# Fitting an antibody to a helix-turn-helix protein

How does a binder grip a surface that mixes charged side chains, small nonpolar patches and exposed backbone? Each polar group it buries loses water and needs a new partner, while nonpolar groups need a close fit. Here the target is an HTH cro/C1-type domain-containing protein, and the binder is an antibody Fv.

Target: MNLEKSFRIALATKGISKQDLADKMKCTGAYITQISKGGSMSVGKLQQVCKVIDYKVWEFIKLGEE

Starting binder: VH: QVQLQESGPGLVKPSETLSLTCTVSGGSVSSSRYYWGWIRQPPGKGLEWIGSIGDGETTNYNPSLKSRVTISVDTSKNQFSLKMNSMTAADTAVYYCARRSRYSSSSGRLSSIIALDYWGQGTLVTVSS VL: QSALTQPPSVSGAPGQRVAISCTGSSANIGARNNVHWYQQLPRTAPKLLIYGNSNRPSGVPDRFSGSQSGTSASLVITGLQPEDEADYFCQSIDRYTAALVFGTGTKVTVL

This is the structural model for those sequences.
């Protein structure tokens, strides 16, 4: 539902920008913007995001449910 | 040097909406490196975070206040604002605006240090009939 | 949301050492989130005193030091001075809401 909210809370909590995340994941800032607004993302990419920002996948998804 | 100054009414009637503005000088409210926040302190009591606005005008609010709080930015005036509706006597407090700055982190995971490094002088808002 | 717990007051004579505890939970300090400290002199706005657990901004004397362990943090003032009489607040962030969480505040009295 709300991966946009999940990204918003997680990035704000960790004090990082979307570009910081893109750099760490070795992808474009445009891609991070796309997935952070609810665009398509593979399960593998979601796992990679969660590892980089130090959230468990279920924990990250739950941020967007509230 | 960055300076923040709160402005708005000092007296608000119960059930009405508080509207406060923070004017930023010596820096830009539209900088993507900062969050701009509101904090309040009832007389003789502690600090309570109300909310913040940051990159892309993304807002985060105190869950206990979220239903009645809106924070916004006016880049043309270099200001950010707080609206809080349904005011009660319990909302009587000094209201501060503040900047959240990002500092480098040495963590192995992606993280930054974010602290409130500049505060306004504060403005007392009294809710009274 | 939930406040970080601090003692209501501590006191010491000039030159002495005082320590202020700040106790949080696994959702904030215990989630490896940094602790910051603010000094609030009487009738003034808070001022950043310690950031990132232990770092002093320019202009803060080295008699102020901070540390963090587990779900708690501590602010230590050595060589206590009369001008250190103030309220002190710790602050962290909630991992699940991104809400800033302040401590309950500690009044330091210089005897």
């Amino acid at each position: 539902m709300n991966l946009e909210k999940s990204f918003r809370i997680a990035l704000a909590t960790k004090g990082i920008s979307k570009q910081d995340l893109a750099d760490k994941m070795k992808c474009t800032g445009a891609y991070i913007t796309q997935i952070s607004k609810g665009g398509s993302m593979s399960v593998g990419k979601l796992q990679q995001v969660c590892k980089v920002i130090d959230y468990k996948v279920w924990e990250f998804i739950k941020l967007g449910e509230e | 040097q960055v300076q923040l100054q709160e402005s708005g009414p000092g007296l608000v009637k119960p059930s009405e909406t508080l509207s406060l503005t923070c004017t930023v000088s010596g820096g830009s409210v539209s900088s993507s490196r900062y969050y701009w926040g509101w904090i309040r302190q009832p007389p003789g009591k502690g600090l309570e975070w109300i909310g913040s606005i940051g990159d892309g005008e993304t807002t985060n609010y105190n869950p206990s206040l979220k239903s009645r709080v809106t924070i916004s930015v006016d880049t043309s005036k270099n200001q950010f604002s707080l609206k809080m509706n349904s005011m009660t006597a319990a909302d009587t407090a000094v209201y501060y605006c503040a900047r959240r700055s990002r500092y480098s982190s040495s963590s192995g995971r992606l993280s930054s240090i974010i602290a409130l490094d500049y505060w306004g002088q504060g403005t007392l808002v009294t809710v009274s009939s | 949301q939930s406040a970080l717990t601090q003692p209501p007051s501590v006191s010491g004579a000039p030159g002495q050492r005082v320590a202020i505890s700040c106790t949080g939970s696994s959702a904030n300090i215990g989630a490896r989130n940094n602790v910051h400290w603010y000094q609030q002199l009487p009738r003034t706005a808070p001022k950043l005193l310690i950031y990132g657990n232990s770092n002093r901004p320019s202009g803060v004397p080295d008699r102020f030091s901070g540390s963090q362990s587990g779900t708690s943090a501590s602010l230590v003032i050595t060589g206590l001075q009369p001008e250190d009489e103030a309220d002190y607040f710790c602050q962290s962030i909630d991992r699940y809401t991104a809400a800033l969480v302040f401590g309950t505040g500690t009044k330091v009295t210089v005897l």

All structures and effects on binding are computational judgments, not measurements. Residues are numbered sequentially along each chain, without an antibody numbering scheme. Each candidate is compared with its parent, the best design so far.

## 1. Heavy-chain N60->D

N60, in CDR-H2, hydrogen-bonds to target R8. The N60->D candidate is predicted to be a far looser binder than the parent.

No reliable pose emerges to explain why. Aspartate looks a natural partner for arginine, but this position may need a neutral amide.

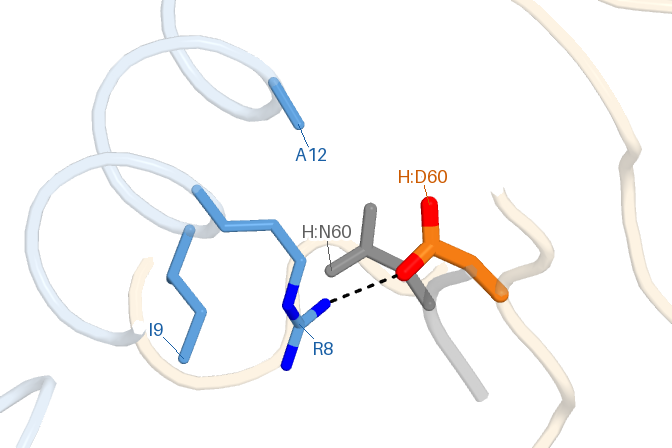
Heavy-chain N60->D, with the old side chain gray, the new one orange, and target R8, I9 and A12 blue. The close-ups each come from a single predicted structure, whose polar contacts are dashed; the text goes by what most predictions agree on, which may be fewer bonds.

## 2. Heavy-chain R109->N / light-chain I93->Y

R109, in CDR-H3, forms a salt bridge with target D54 and hydrogen-bonds to the backbone of target K51. I93, in CDR-L3, rests against target T13. This candidate should bind much less avidly than the parent.

Its placement is uncertain. A lost salt bridge or crowding by tyrosine could be responsible, and the paired substitutions cannot be separated.

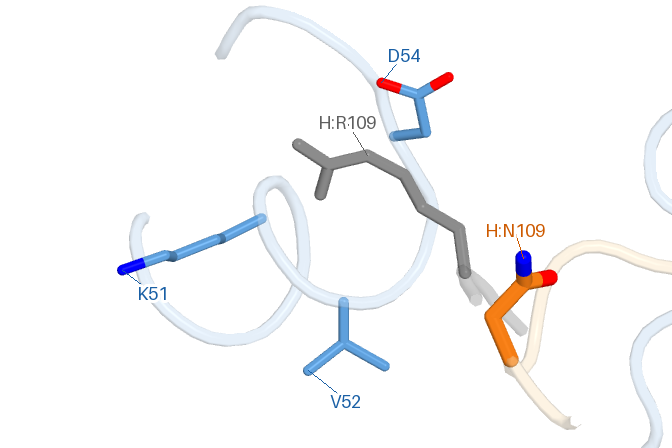
Heavy-chain R109->N with target K51, V52 and D54.

## 3. Heavy-chain I114->P

I114, in CDR-H3, lies against target G15. The prediction for I114->P is that binding is up, and this candidate becomes the parent.

Proline meets both K14 and G15 of the target, while heavy-chain Y35 gains hydrogen bonds to the target backbone at A12 and I16. A few contacts disappear, including a like-charge approach between heavy-chain K66 and target R8. Proline's ring may hold the loop in a shape that seats its neighbours better.

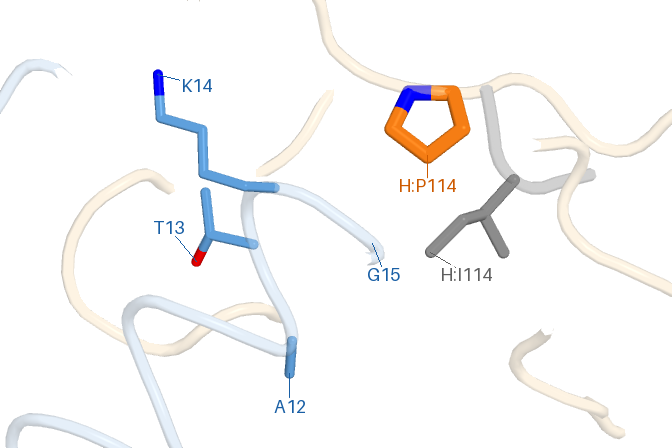
Heavy-chain I114->P with target A12, T13, K14 and G15.

## 4. Heavy-chain S104->F / light-chain R95->D

S104, in CDR-H3, grazes target K24. R95, in CDR-L3, sits near the target's like-charged K14, but pairs with its E59 and makes backbone hydrogen bonds with its D54 and Y55. With both substitutions in place, predicted binding falls steeply.

F104 finds no lasting partner, and D95 only brushes the target. Losing arginine's polar network is a plausible cause, though phenylalanine may contribute.

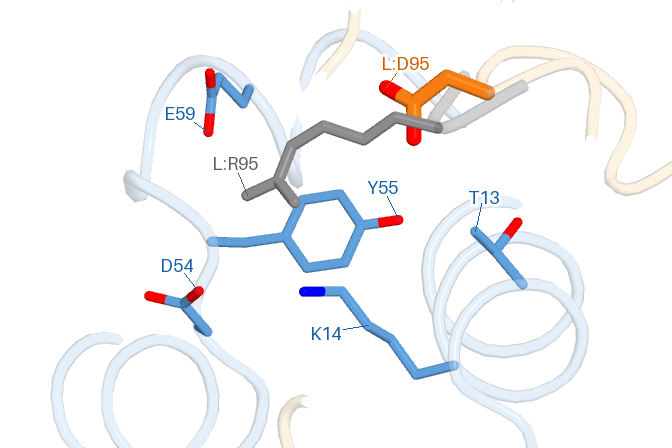
Light-chain R95->D with target K14, D54, Y55 and E59.

## 5. Heavy-chain R100->S

R100, in CDR-H3, hydrogen-bonds to the target backbone at A12 and T13. The serine candidate is modelled as a looser binder than the parent.

S100 makes no stable contact, and heavy-chain Y35 and I113 lose some packing. Serine is probably too short to reach the carbonyls at this helix end.

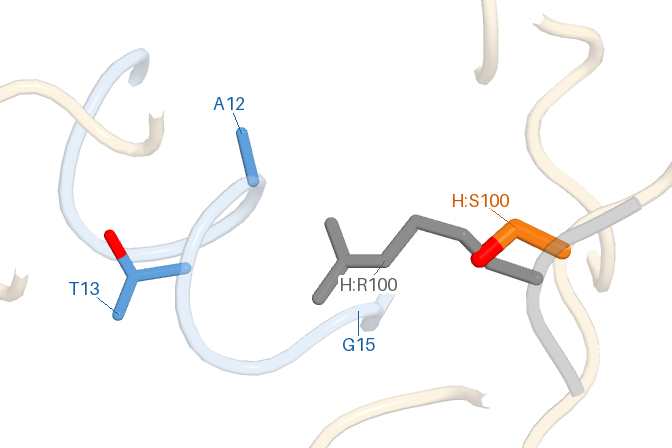
Heavy-chain R100->S with target A12, T13 and G15.

## 6. Heavy-chain Y35->T

Y35, in CDR-H1, covers target A12, G15 and I16 and hydrogen-bonds to the target backbone at L11, A12 and I16. With threonine, the binder is expected to hold far less avidly.

T35 does not engage, and nearby CDR-H3 contacts lapse. Threonine keeps a hydroxyl but apparently cannot replace the ring's reach and breadth.

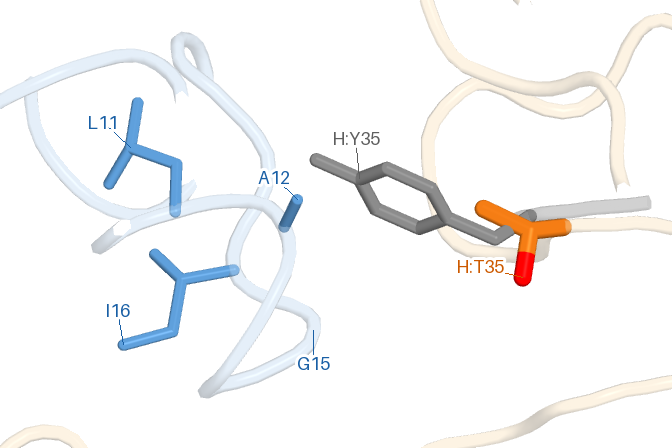
Heavy-chain Y35->T with target L11, A12, G15 and I16.

## 7. Heavy-chain L110->H

L110, in CDR-H3, leans on target I16 and makes backbone hydrogen bonds with target K14 and V52. The computed call for L110->H is that binding is sharply down.

Histidine keeps none of these contacts, and heavy-chain Y35 loses several too. A polar ring probably fits poorly where an aliphatic side chain sat.

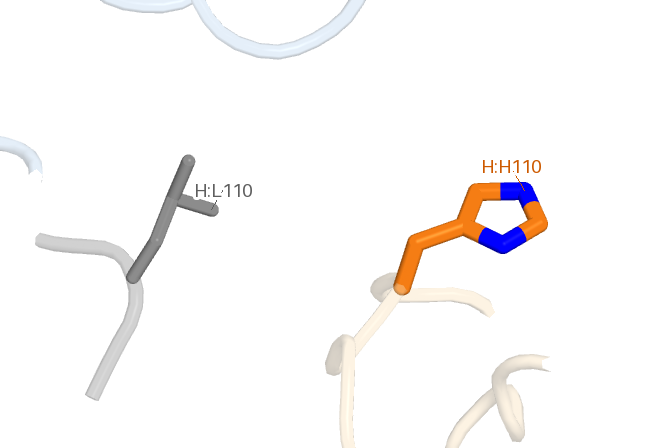
Heavy-chain L110->H, with the old binder laid onto the new pose and no target residue close enough to draw.

## 8. Heavy-chain D55->S

D55, in CDR-H2, touches target S17 and hydrogen-bonds to the backbone of target K18. With serine in place, modelled binding drops far below the parent's.

The pose is unreliable, so any reason is tentative. A carboxylate may suit the exposed backbone NH at the start of this target helix better than a short hydroxyl does.

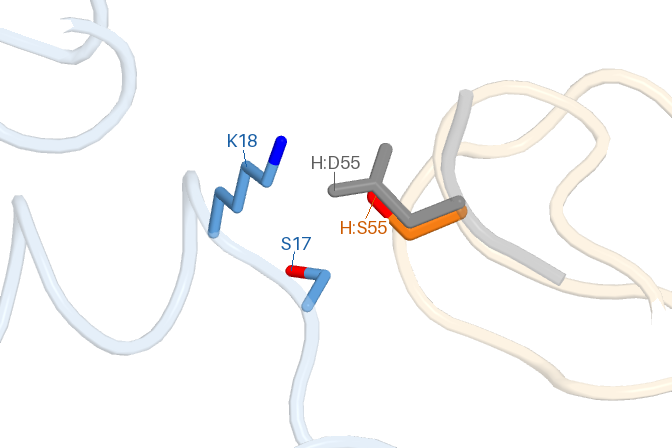
Heavy-chain D55->S with target S17 and K18.

## 9. Heavy-chain S111->T

S111, in CDR-H3, only skims target K14 and D54. S111->T yields a binder predicted to be tighter than the parent, and it is carried forward.

Threonine settles against target D54, and heavy-chain Y103 gains contact with target I16 and D20. The added methyl may fill space and steady the loop.

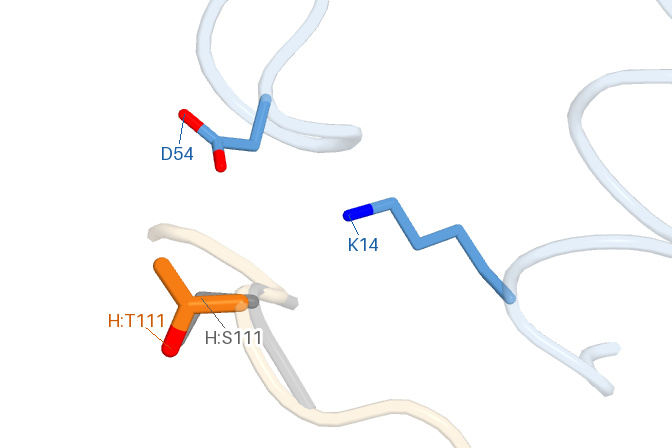
Heavy-chain S111->T with target K14 and D54.

## 10. Light-chain I93->L

I93 sits against target T13. The leucine candidate should bind far less avidly than the parent.

No dependable structure explains this. Leucine matches isoleucine in size, so branching may matter, a reading also compatible with the earlier tyrosine-containing candidate.

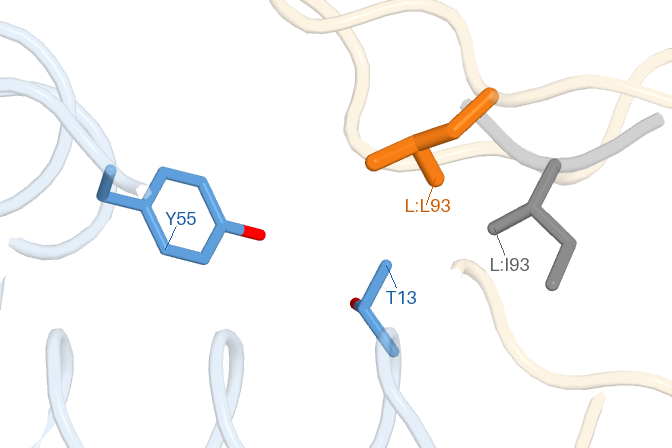
Light-chain I93->L with target T13 and Y55.

## 11. Heavy-chain S112->N

In the parent, S112 of CDR-H3 makes only glancing contact with target K14. The prediction for S112->N is that binding is about flat, so the parent stays.

Asparagine touches the same residue just as lightly, suggesting that neither side chain contributes much.

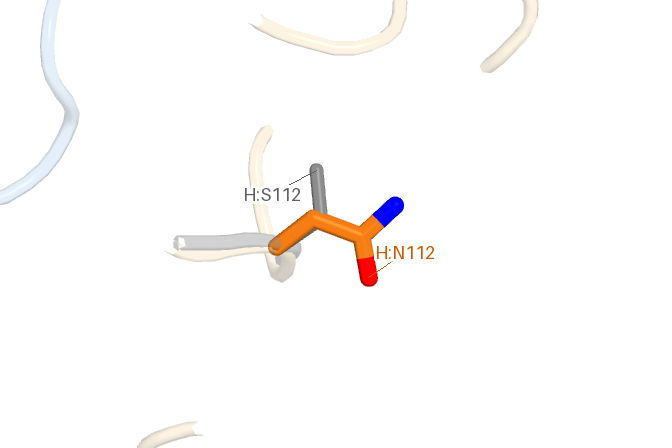
Heavy-chain S112->N, with no target residue close enough to draw.

## 12. Heavy-chain L110->I / light-chain N33->P

L110 now contacts target I16, K24 and V52, with backbone hydrogen bonds to target K14 and V52. N33, in CDR-L1, has no regular target partner. With both substitutions in place, predicted binding rises, and both pass into the parent.

I110 keeps the hydrogen bonds and trades packing against target V52 for K14, while P33 remains unengaged. Isoleucine may fit better, or proline may stiffen its loop; neither can take sole credit.

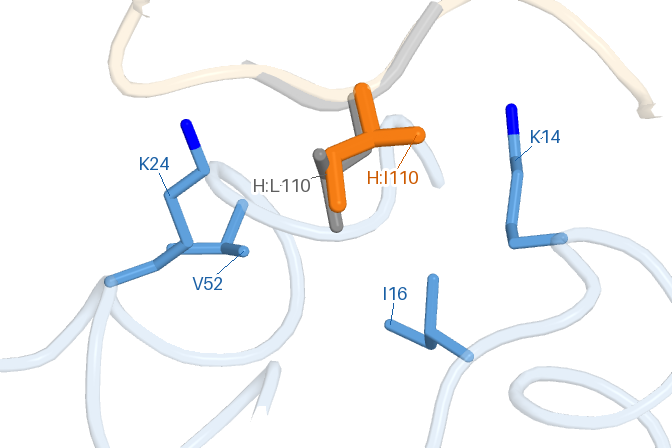
Heavy-chain L110->I with target K14, I16, K24 and V52.

## 13. Heavy-chain S107->P

S107, in CDR-H3, makes a backbone hydrogen bond with target K24. The proline candidate is computed to be a looser binder than the parent.

That bond disappears, as does one from heavy-chain S105 to the same lysine, although heavy-chain I110 gains packing against target V52. Proline likely distorts the turn that presents these backbone groups.

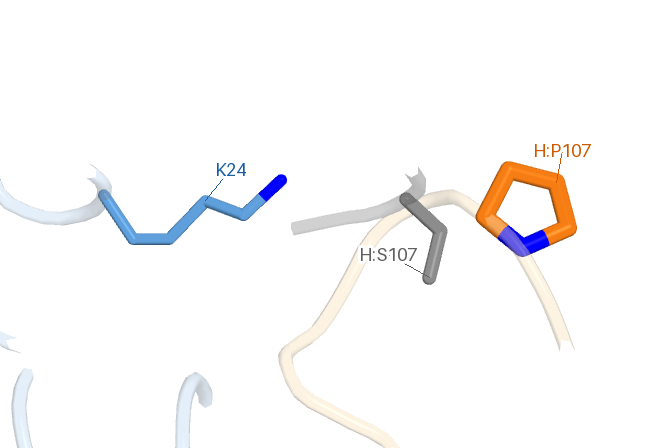
Heavy-chain S107->P with target K24.

## 14. Heavy-chain R109->D

R109 lies along target K51 and D54, forming a salt bridge with the latter. The binder with R109->D is expected to bind much less avidly.

D109 disengages, and heavy-chain Y35 and Y103 lose packing. Repulsion from target D54 is plausible, and both this candidate and the earlier one with asparagine lack the positive charge.

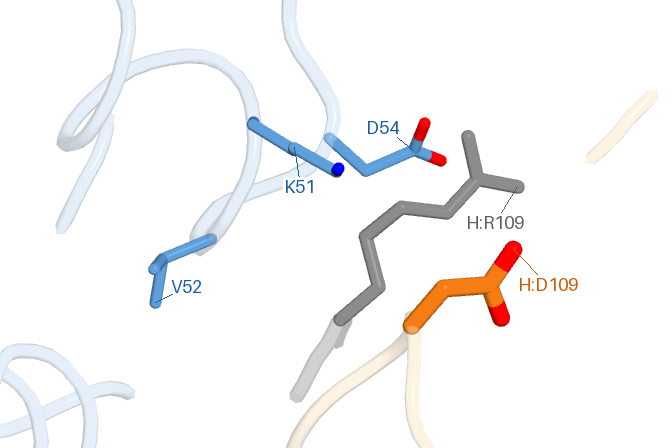
Heavy-chain R109->D with target K51, V52 and D54.

## 15. Heavy-chain I113->N

I113, in CDR-H3, rests on target T13. The computed call for I113->N is that binding is roughly level, and the parent is kept.

Asparagine only grazes target T13, so this nonpolar contact seems dispensable.

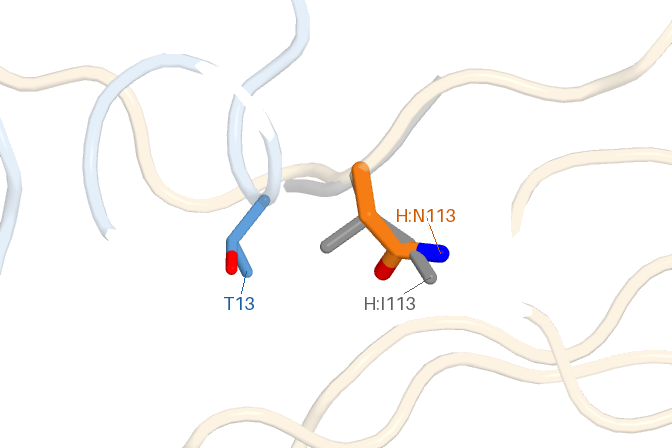
Heavy-chain I113->N with target T13.

## 16. Light-chain A98->D

A98, in CDR-L3, nestles against target I9, A12 and T13. With aspartate in place, predicted binding falls sharply.

The complex cannot be placed with confidence. This snug, largely nonpolar helix face probably leaves neither room nor a partner for a carboxylate.

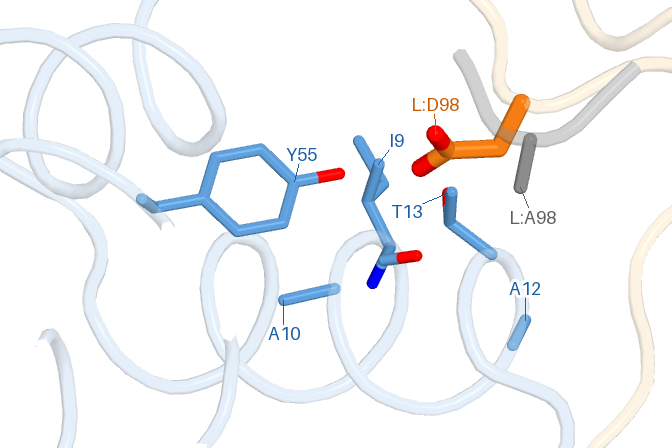
Light-chain A98->D, laid onto the earlier design's pose, with target I9, A10, A12, T13 and Y55.

## What this target wants

The best design combines heavy-chain L110->I / S111->T / I114->P with light-chain N33->P and is predicted to bind far better than the start.

Final binder: VH: QVQLQESGPGLVKPSETLSLTCTVSGGSVSSSRYYWGWIRQPPGKGLEWIGSIGDGETTNYNPSLKSRVTISVDTSKNQFSLKMNSMTAADTAVYYCARRSRYSSSSGRITSIPALDYWGQGTLVTVSS VL: QSALTQPPSVSGAPGQRVAISCTGSSANIGARPNVHWYQQLPRTAPKLLIYGNSNRPSGVPDRFSGSQSGTSASLVITGLQPEDEADYFCQSIDRYTAALVFGTGTKVTVL

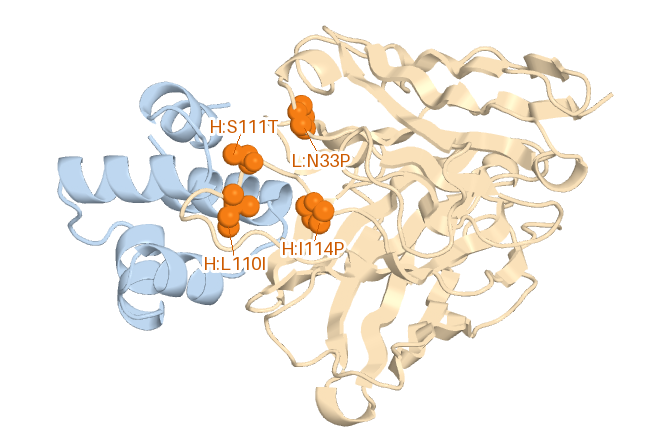
The final complex, with the target pale blue, the binder pale orange and side chains that differ from the start as orange spheres.

The predictions favor side chains that satisfy the target's exposed backbone from A12 to K18: on the heavy chain, tyrosine at 35, aspartate at 55 and arginine at 100. They also favor heavy-chain R109 opposite target D54, neutral heavy-chain N60 beside target R8 and, less certainly, light-chain R95 opposite target E59.

For packing, they favor an aliphatic residue at heavy-chain 110, threonine at 111 and proline at 114, along with isoleucine at light-chain 93 and a small alanine at 98. Heavy-chain 112 and 113 each tolerate asparagine.

They argue against shortening the side chains that reach the target backbone, reversing the salt-bridging charges, placing polar groups at heavy-chain 110 or light-chain 98, and putting proline at heavy-chain 107, where the loop meets target K24.